A minibinder against a WXG100 family protein

The binder covers a mostly helical surface of a WXG100 family type VII secretion target from Pseudoclavibacter, where leucines and other nonpolar side chains lie among charged ones. The binder has 66 residues and presents two helices joined by a loop. All structures and binding effects here are computational estimates that only experiments could confirm.

Target sequence: MAGNGMKGMVIEEGERVVQQIGVRINMEETRITALQAIIAALQASWHGPDSQMMIERLEQAVQLDQQLIQVLEGKKAQLQKDIQEQEATSSS

Starting binder: SSKRAVEITRKKIAVMNEIRRMVVKNGLTQLLGPVEDAIAGLKAELEISKAEYARELAAAKASGRQ

Each step makes one or more substitutions in the binder and is compared with the working design, the best one so far.

1. What does I19Y do on the first helix, where isoleucine rests against the target's R57 and L58? Predicted affinity rises, and Y19 enters the working design. The tyrosine keeps L58 and reaches the target's L42 and M54, so its ring probably covers more nonpolar surface. The binder's K25 also gains a salt bridge to the target's D50.

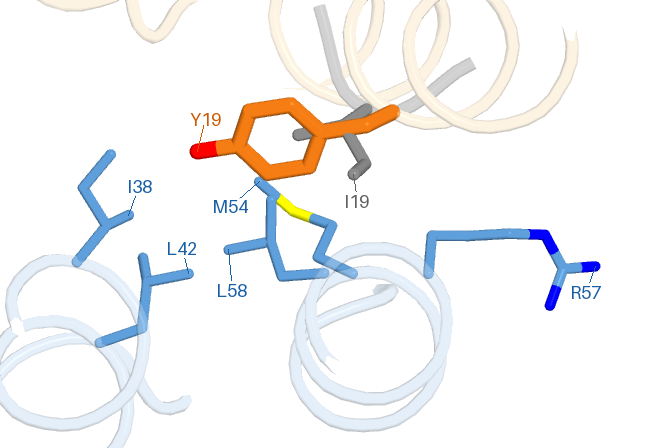
I19Y near target I38, L42, M54, R57 and L58, with the old side chain gray, the new one orange and target residues blue. The close-ups each come from a single predicted structure, whose polar contacts are dashed; the description keeps to bonds found in a majority of the models.

2. How does M22F+K25Y fare, when M22 touches the target's D50, M53, M54 and R57, and K25 pairs with D50? It ranks better, and both substitutions are kept. F22 sits against the target's L42, H47, D50, S51 and M54, while Y25 only grazes D50. The ring at 22 may fit this patch more snugly, though the two effects cannot be separated.

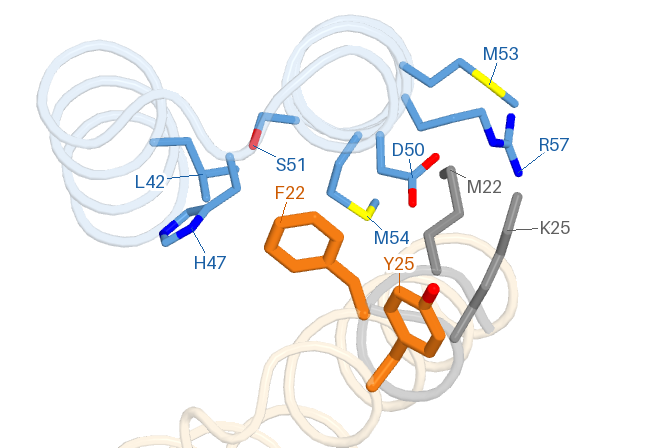
M22F+K25Y near target L42, H47, D50, S51, M54 and R57.

3. What comes of I8M+F22M+I48L? I8 contacts the target's L64, Q67 and L68, F22 the patch around M54, and I48 the target's R24. The variant ranks far worse, with no reliable model of the complex. All three positions stay nonpolar, which suggests that shape matters, but no single substitution can be blamed.

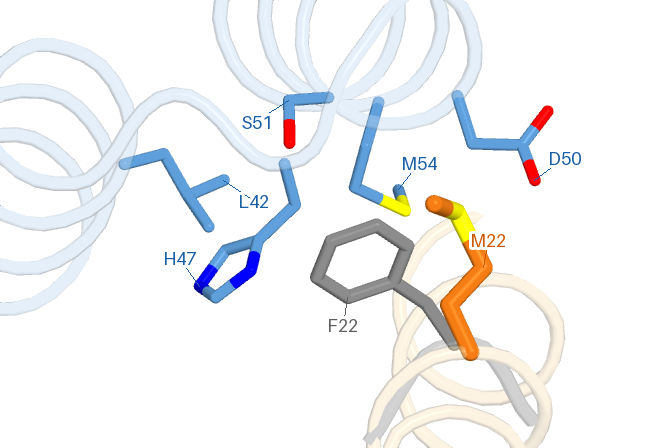
F22M laid onto the earlier design's pose, near target L42, H47, D50, S51 and M54.

4. And R4K+A5F, where R4 hydrogen-bonds to the target's Q67 and touches V71, while A5 brushes L68? Predicted affinity falls sharply. F5 meets the target's R24, L68, V71, L72 and K75, but K4 holds no lasting contact, and the binder's S2 loses its hydrogen bond to K75. The new ring may gain its contacts by displacing its neighbors.

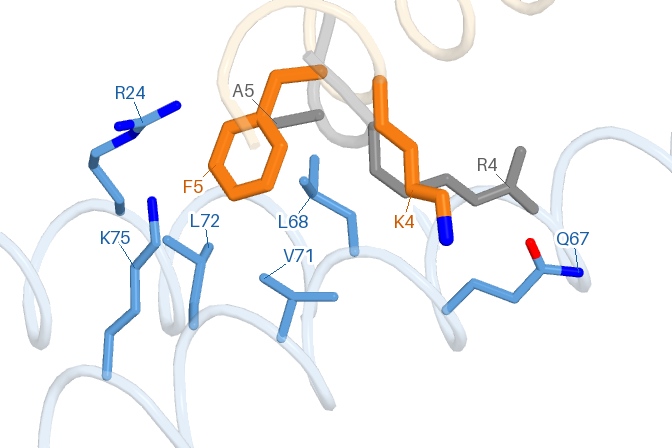
R4K+A5F near target R24, Q67, L68, V71, L72 and K75.

5. How does the second helix take L42Y+E52K? The binder's L42 leans on the target's R31, and E52 forms a salt bridge with R24. Predicted binding is greatly reduced, and the binder cannot be placed with confidence. Lysine would bring a positive charge toward R24, and tyrosine might crowd R31; either could contribute.

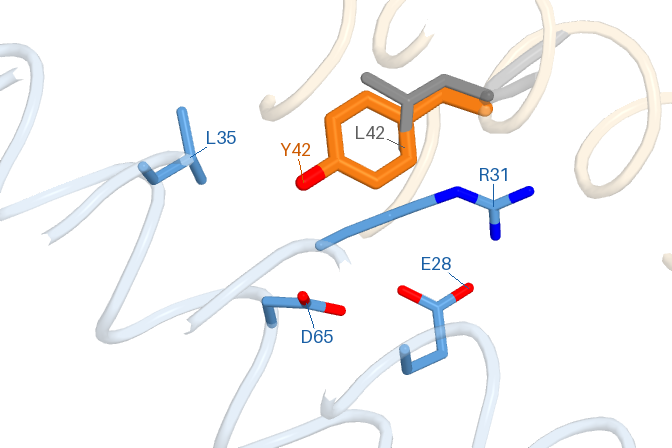
Binder L42Y near target E28, R31, L35 and D65.

6. What happens with R4E+F22M, given that R4 touches the target's Q67 and V71 and F22 the patch around M54? The variant is predicted to bind far worse. E4 scarcely reaches V71, and M22 turns toward the target's M53, M54 and R57, leaving L42, H47, D50 and S51. Losses at both ends of the helix may add up.

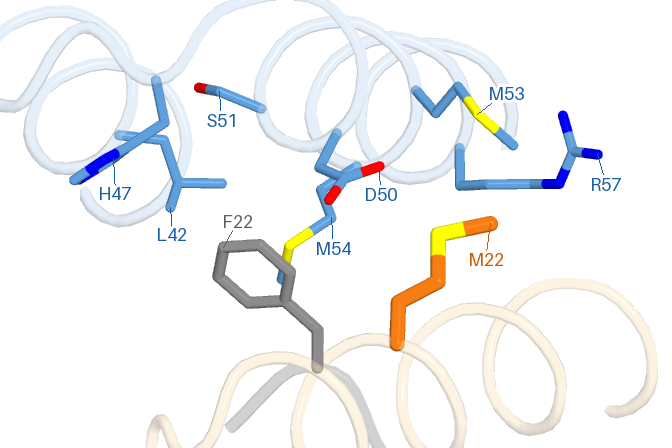
F22M near target L42, H47, D50, S51, M53, M54 and R57.

7. What does K12M do alone? The lysine forms salt bridges with the target's E28 and D65, lies against L64 and sits near the like-charged R31. Predicted affinity is much lower, and no dependable pose emerges. Methionine cannot pair with the two acids, which may help position this version of the binder.

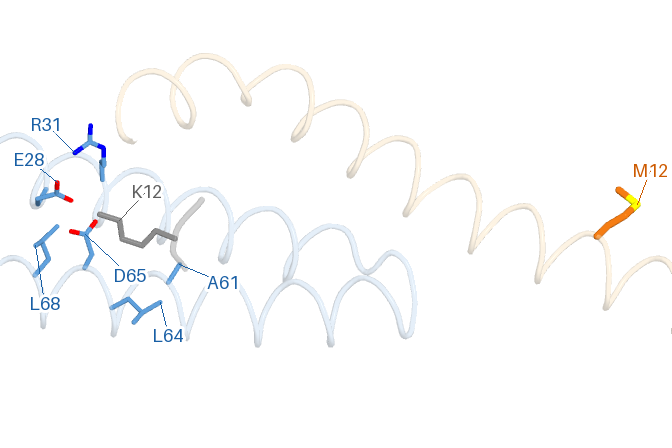
K12M laid onto the earlier design's pose, near target E28, R31, L64 and D65.

8. What about going back with Y19I, now that the tyrosine touches the target's I38, M54 and L58? This ranks far worse. I19 contacts M54, R57 and L58 but misses I38, and the binder's V15 loses the target's L58 and A61. In this setting the larger ring seems to help seat the first helix.

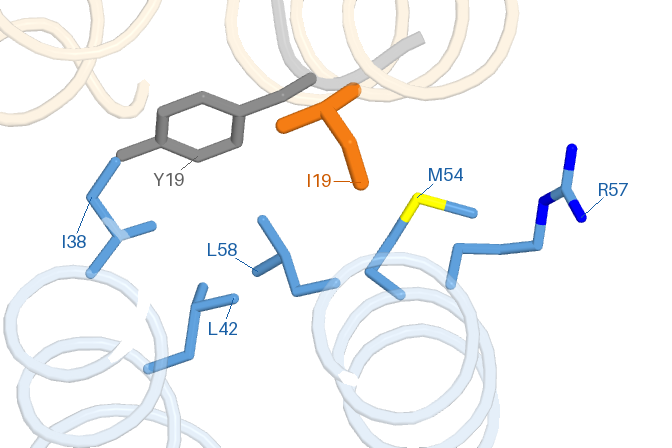
Y19I near target I38, L42, M54, R57 and L58.

9. Where does V15W+Y19L+S49W lead? V15 touches the target's R57, L58 and A61, Y19 touches I38, M54 and L58, and S49 skims R24. Predicted affinity drops steeply. W15 spreads over the target's R57, Q60, A61 and L64, W49 finds V71, L72 and K75, and L19 keeps just M54 and L58. The binder's I8, K11 and E18 each lose a contact, perhaps because the tryptophans shift the helices.

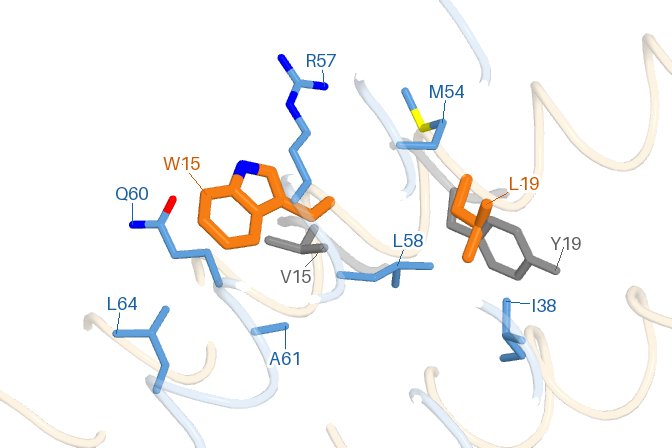
V15W+Y19L near target I38, M54, R57, L58, Q60, A61 and L64.

10. What is the effect of E45R+E52M, when both glutamates pair with the target's R24 and E45 also lies near the like-charged E28? The design ranks far worse and has no trustworthy pose. Removing both acidic partners of R24 while adding a positive charge nearby probably outweighs any relief of repulsion from E28.

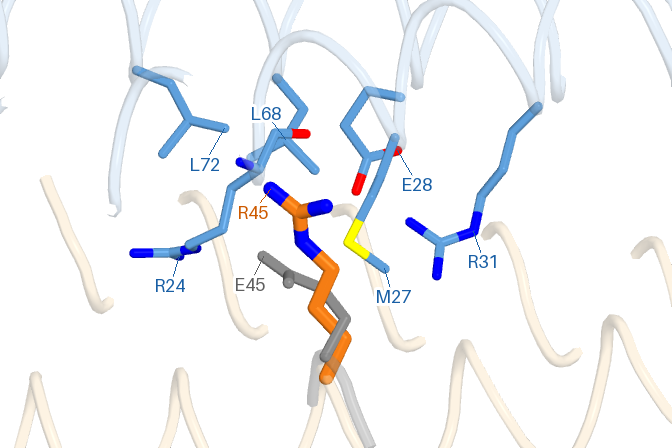
E45R laid onto the earlier design's pose, near target R24, E28 and R31.

11. How does K12Y do in place of the lysine that bridges the target's E28 and D65? Predicted binding is strongly reduced, and the binder's placement is again uncertain. Tyrosine, like methionine, is uncharged, which fits the idea that this working design leans on those salt bridges.

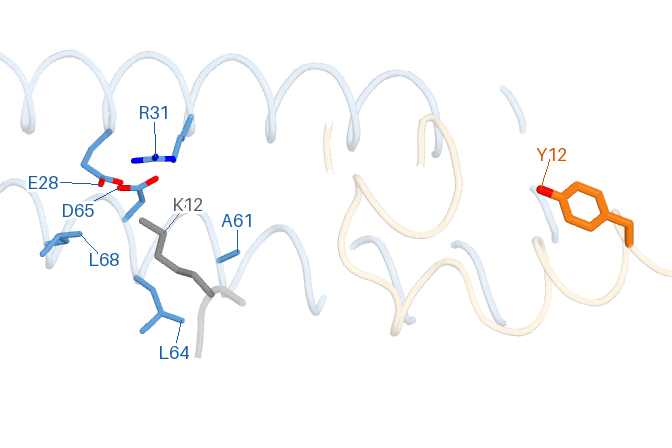
K12Y laid onto the earlier design's pose, near target E28, R31, L64 and D65.

12. What follows from Y19K+E45L+E52K? Y19 lies on the target's I38, M54 and L58, and the two glutamates pair with R24. The variant is predicted to bind much worse, with no convincing pose. It would put a charge on a nonpolar patch and strip R24 of its partners, both plausible costs.

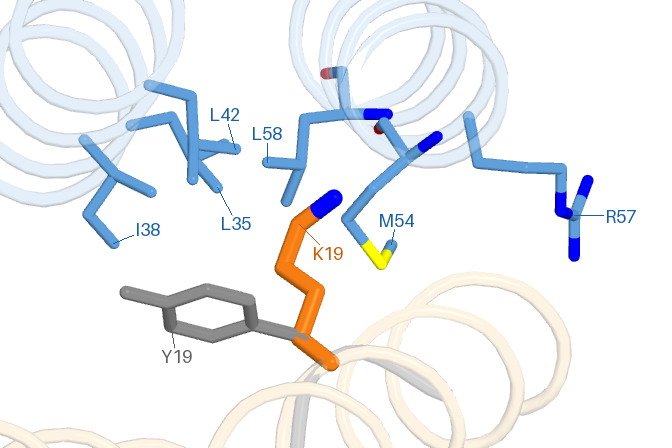
Y19K laid onto the earlier design's pose, near target I38, M54, R57 and L58.

13. And A5M+V15R+L42N, where A5 brushes the target's L68, V15 touches R57, L58 and A61, and the binder's L42 rests on R31? Predicted affinity is far lower. M5 reaches the target's L68, V71 and L72, and R15 hydrogen-bonds to Q60. However, R15 sits beside the positive R57 and N42 hardly touches R31, so repulsion and lost packing may outweigh the gains.

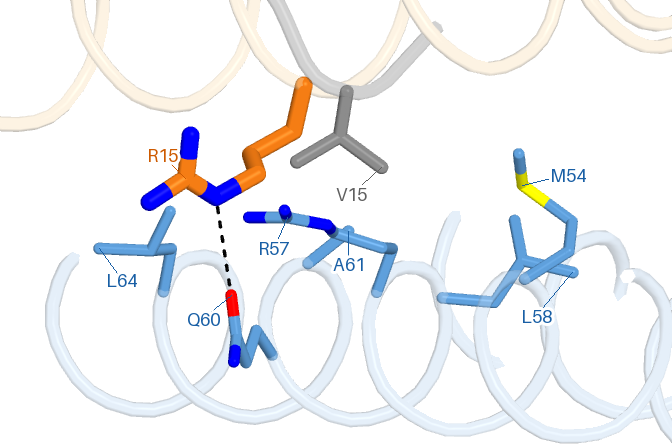
V15R near target R57, L58, Q60, A61 and L64.

14. What does K12M+Y19I+L31D produce? K12 bridges the target's E28 and D65, Y19 touches I38, M54 and L58, and the binder's L31 has no stable contact. Predicted binding is improved, and all three join the working design. M12 lies against the target's L64 and D65, I19 against M54, R57 and L58, and D31 just grazes I38. The binder's M16 and A38 pick up the target's L35 and R31. K12M and Y19I each ranked far worse alone, so their effects appear to depend on context. The contacts do not explain the reversal, and D31 is not tested separately.

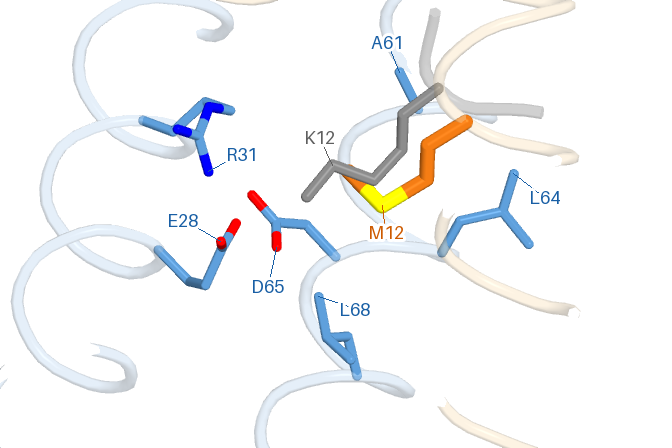
K12M near target E28, R31, A61, L64, D65 and L68.

15. What does V15L change, now that the valine touches only the target's R57? Predicted binding is essentially unchanged, and valine stays. Leucine adds the target's Q60 and A61, but the binder's K11 loses L64 and F22 loses D50, so gains and losses may cancel.

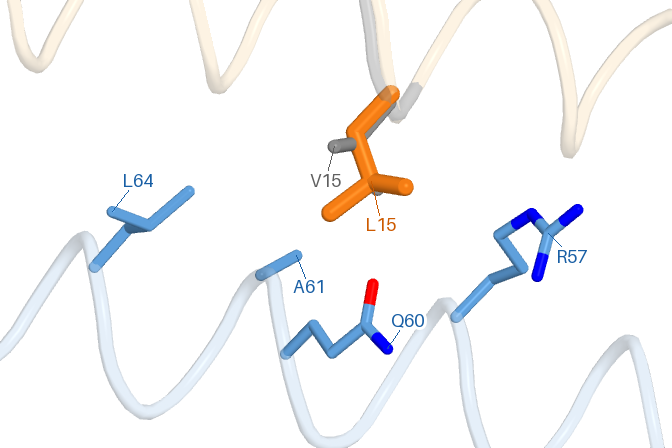
V15L near target R57, Q60, A61 and L64.

16. How does the loop respond to L28F, where leucine only skirts the target's L42 and H47? The design ranks worse. F28 meets the target's W46, but far along the second helix, I48 and E52 lose the target's R24 and E56 loses K75. The ring may tilt the binder away from those partners.

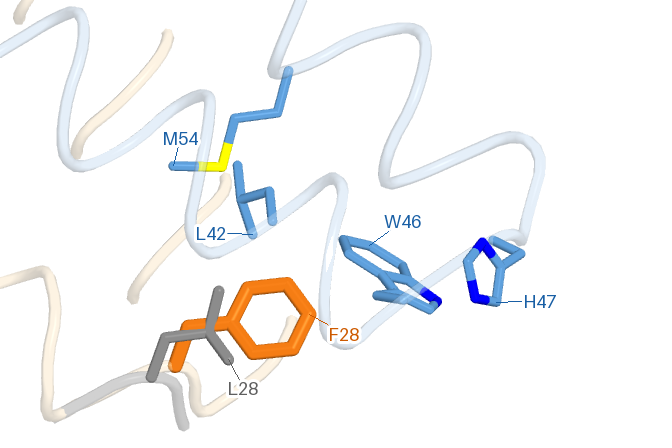
L28F near target L42, W46, H47 and M54.

17. What does E52K do by itself, with the glutamate now bridging the target's R24 and K75? Predicted affinity falls a long way. K52 makes no lasting contact, and the binder's I48 and E56 lose R24 and K75 respectively. Repulsion from two positive residues is the likely cause, consistent with the earlier variants that replaced E52.

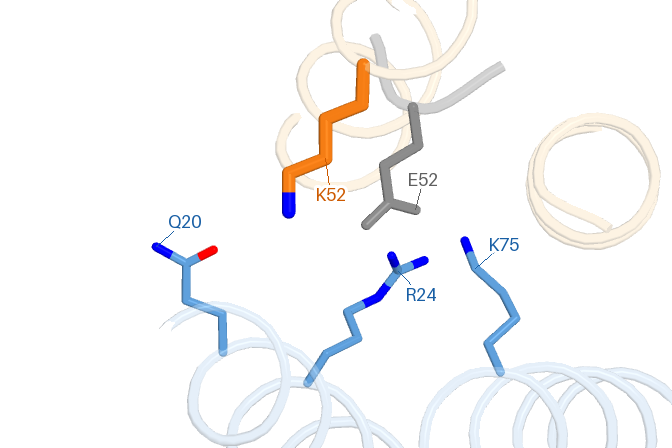
E52K near target Q20, R24 and K75.

18. What happens when M12A trims the methionine lying against the target's L64 and D65? The variant ranks about the same, so M12 remains. Alanine still touches L64, while the binder's V15 gains the target's Q60 and A61. The long side chain apparently contributes little in this design.

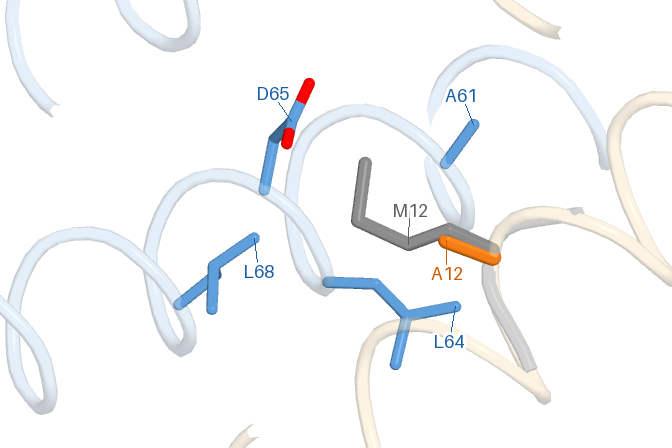
M12A near target A61, L64, D65 and L68.

19. How does I19D+A38S fare, when I19 rests on the target's M54, R57 and L58, and A38 on R31? Predicted binding is heavily reduced, with no reliable pose. Burying aspartate against methionine and leucine is probably costly even with R57 nearby, although the serine may share the blame.

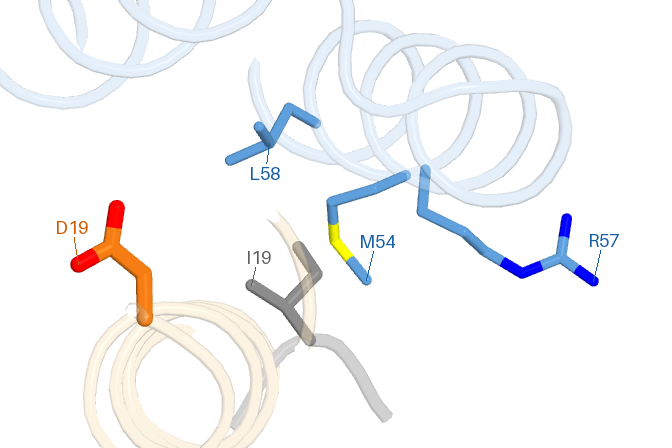
I19D laid onto the earlier design's pose, near target M54, R57 and L58.

The best design is the one from step 14. It carries K12M+M22F+K25Y+L31D, with position 19 back to isoleucine. It ranks far better than the start, and its interface is predicted with confidence.

Final binder: SSKRAVEITRKMIAVMNEIRRFVVYNGLTQDLGPVEDAIAGLKAELEISKAEYARELAAAKASGRQ

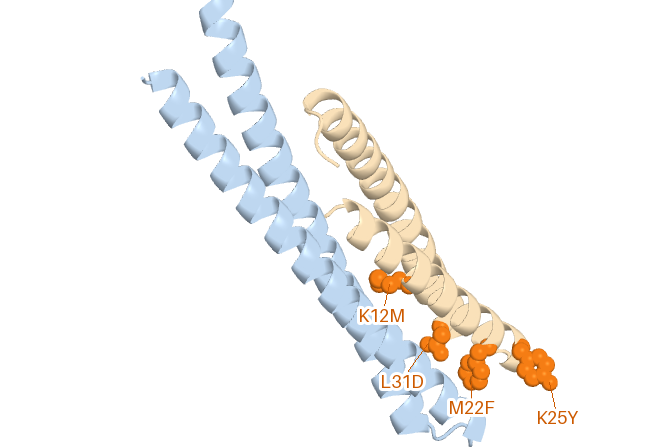
The final complex, with the target pale blue, the binder pale orange and side chains that differ from the start as orange spheres.

What does this target want from a binder? The predictions favor a first helix with nonpolar side chains facing the target: I8 on L64 and L68, M16 on L35, I19 on M54 and L58, and F22 on M54. Position 19 takes tyrosine or isoleucine depending on the rest of the sequence, and valine or leucine serves at 15, near the salt bridge from E18 to the target's R57. On the second helix they favor acids, with E45, E52 and E56 facing the target's R24 and K75; the evidence is clearest for E52. The binder's A38 and L42 rest on the target's R31.

Position 12 also depends on context: lysine is preferred in the design from step 2, while methionine and alanine do about equally well alongside I19 and D31. The predictions argue against a positive charge at 52 and phenylalanine at loop position 28. Less directly, since these come only in combinations, they disfavor charges at 19, arginine at 15 or 45, methionine at 22, and large rings at 5, 15 or 49 that add contacts while others are lost.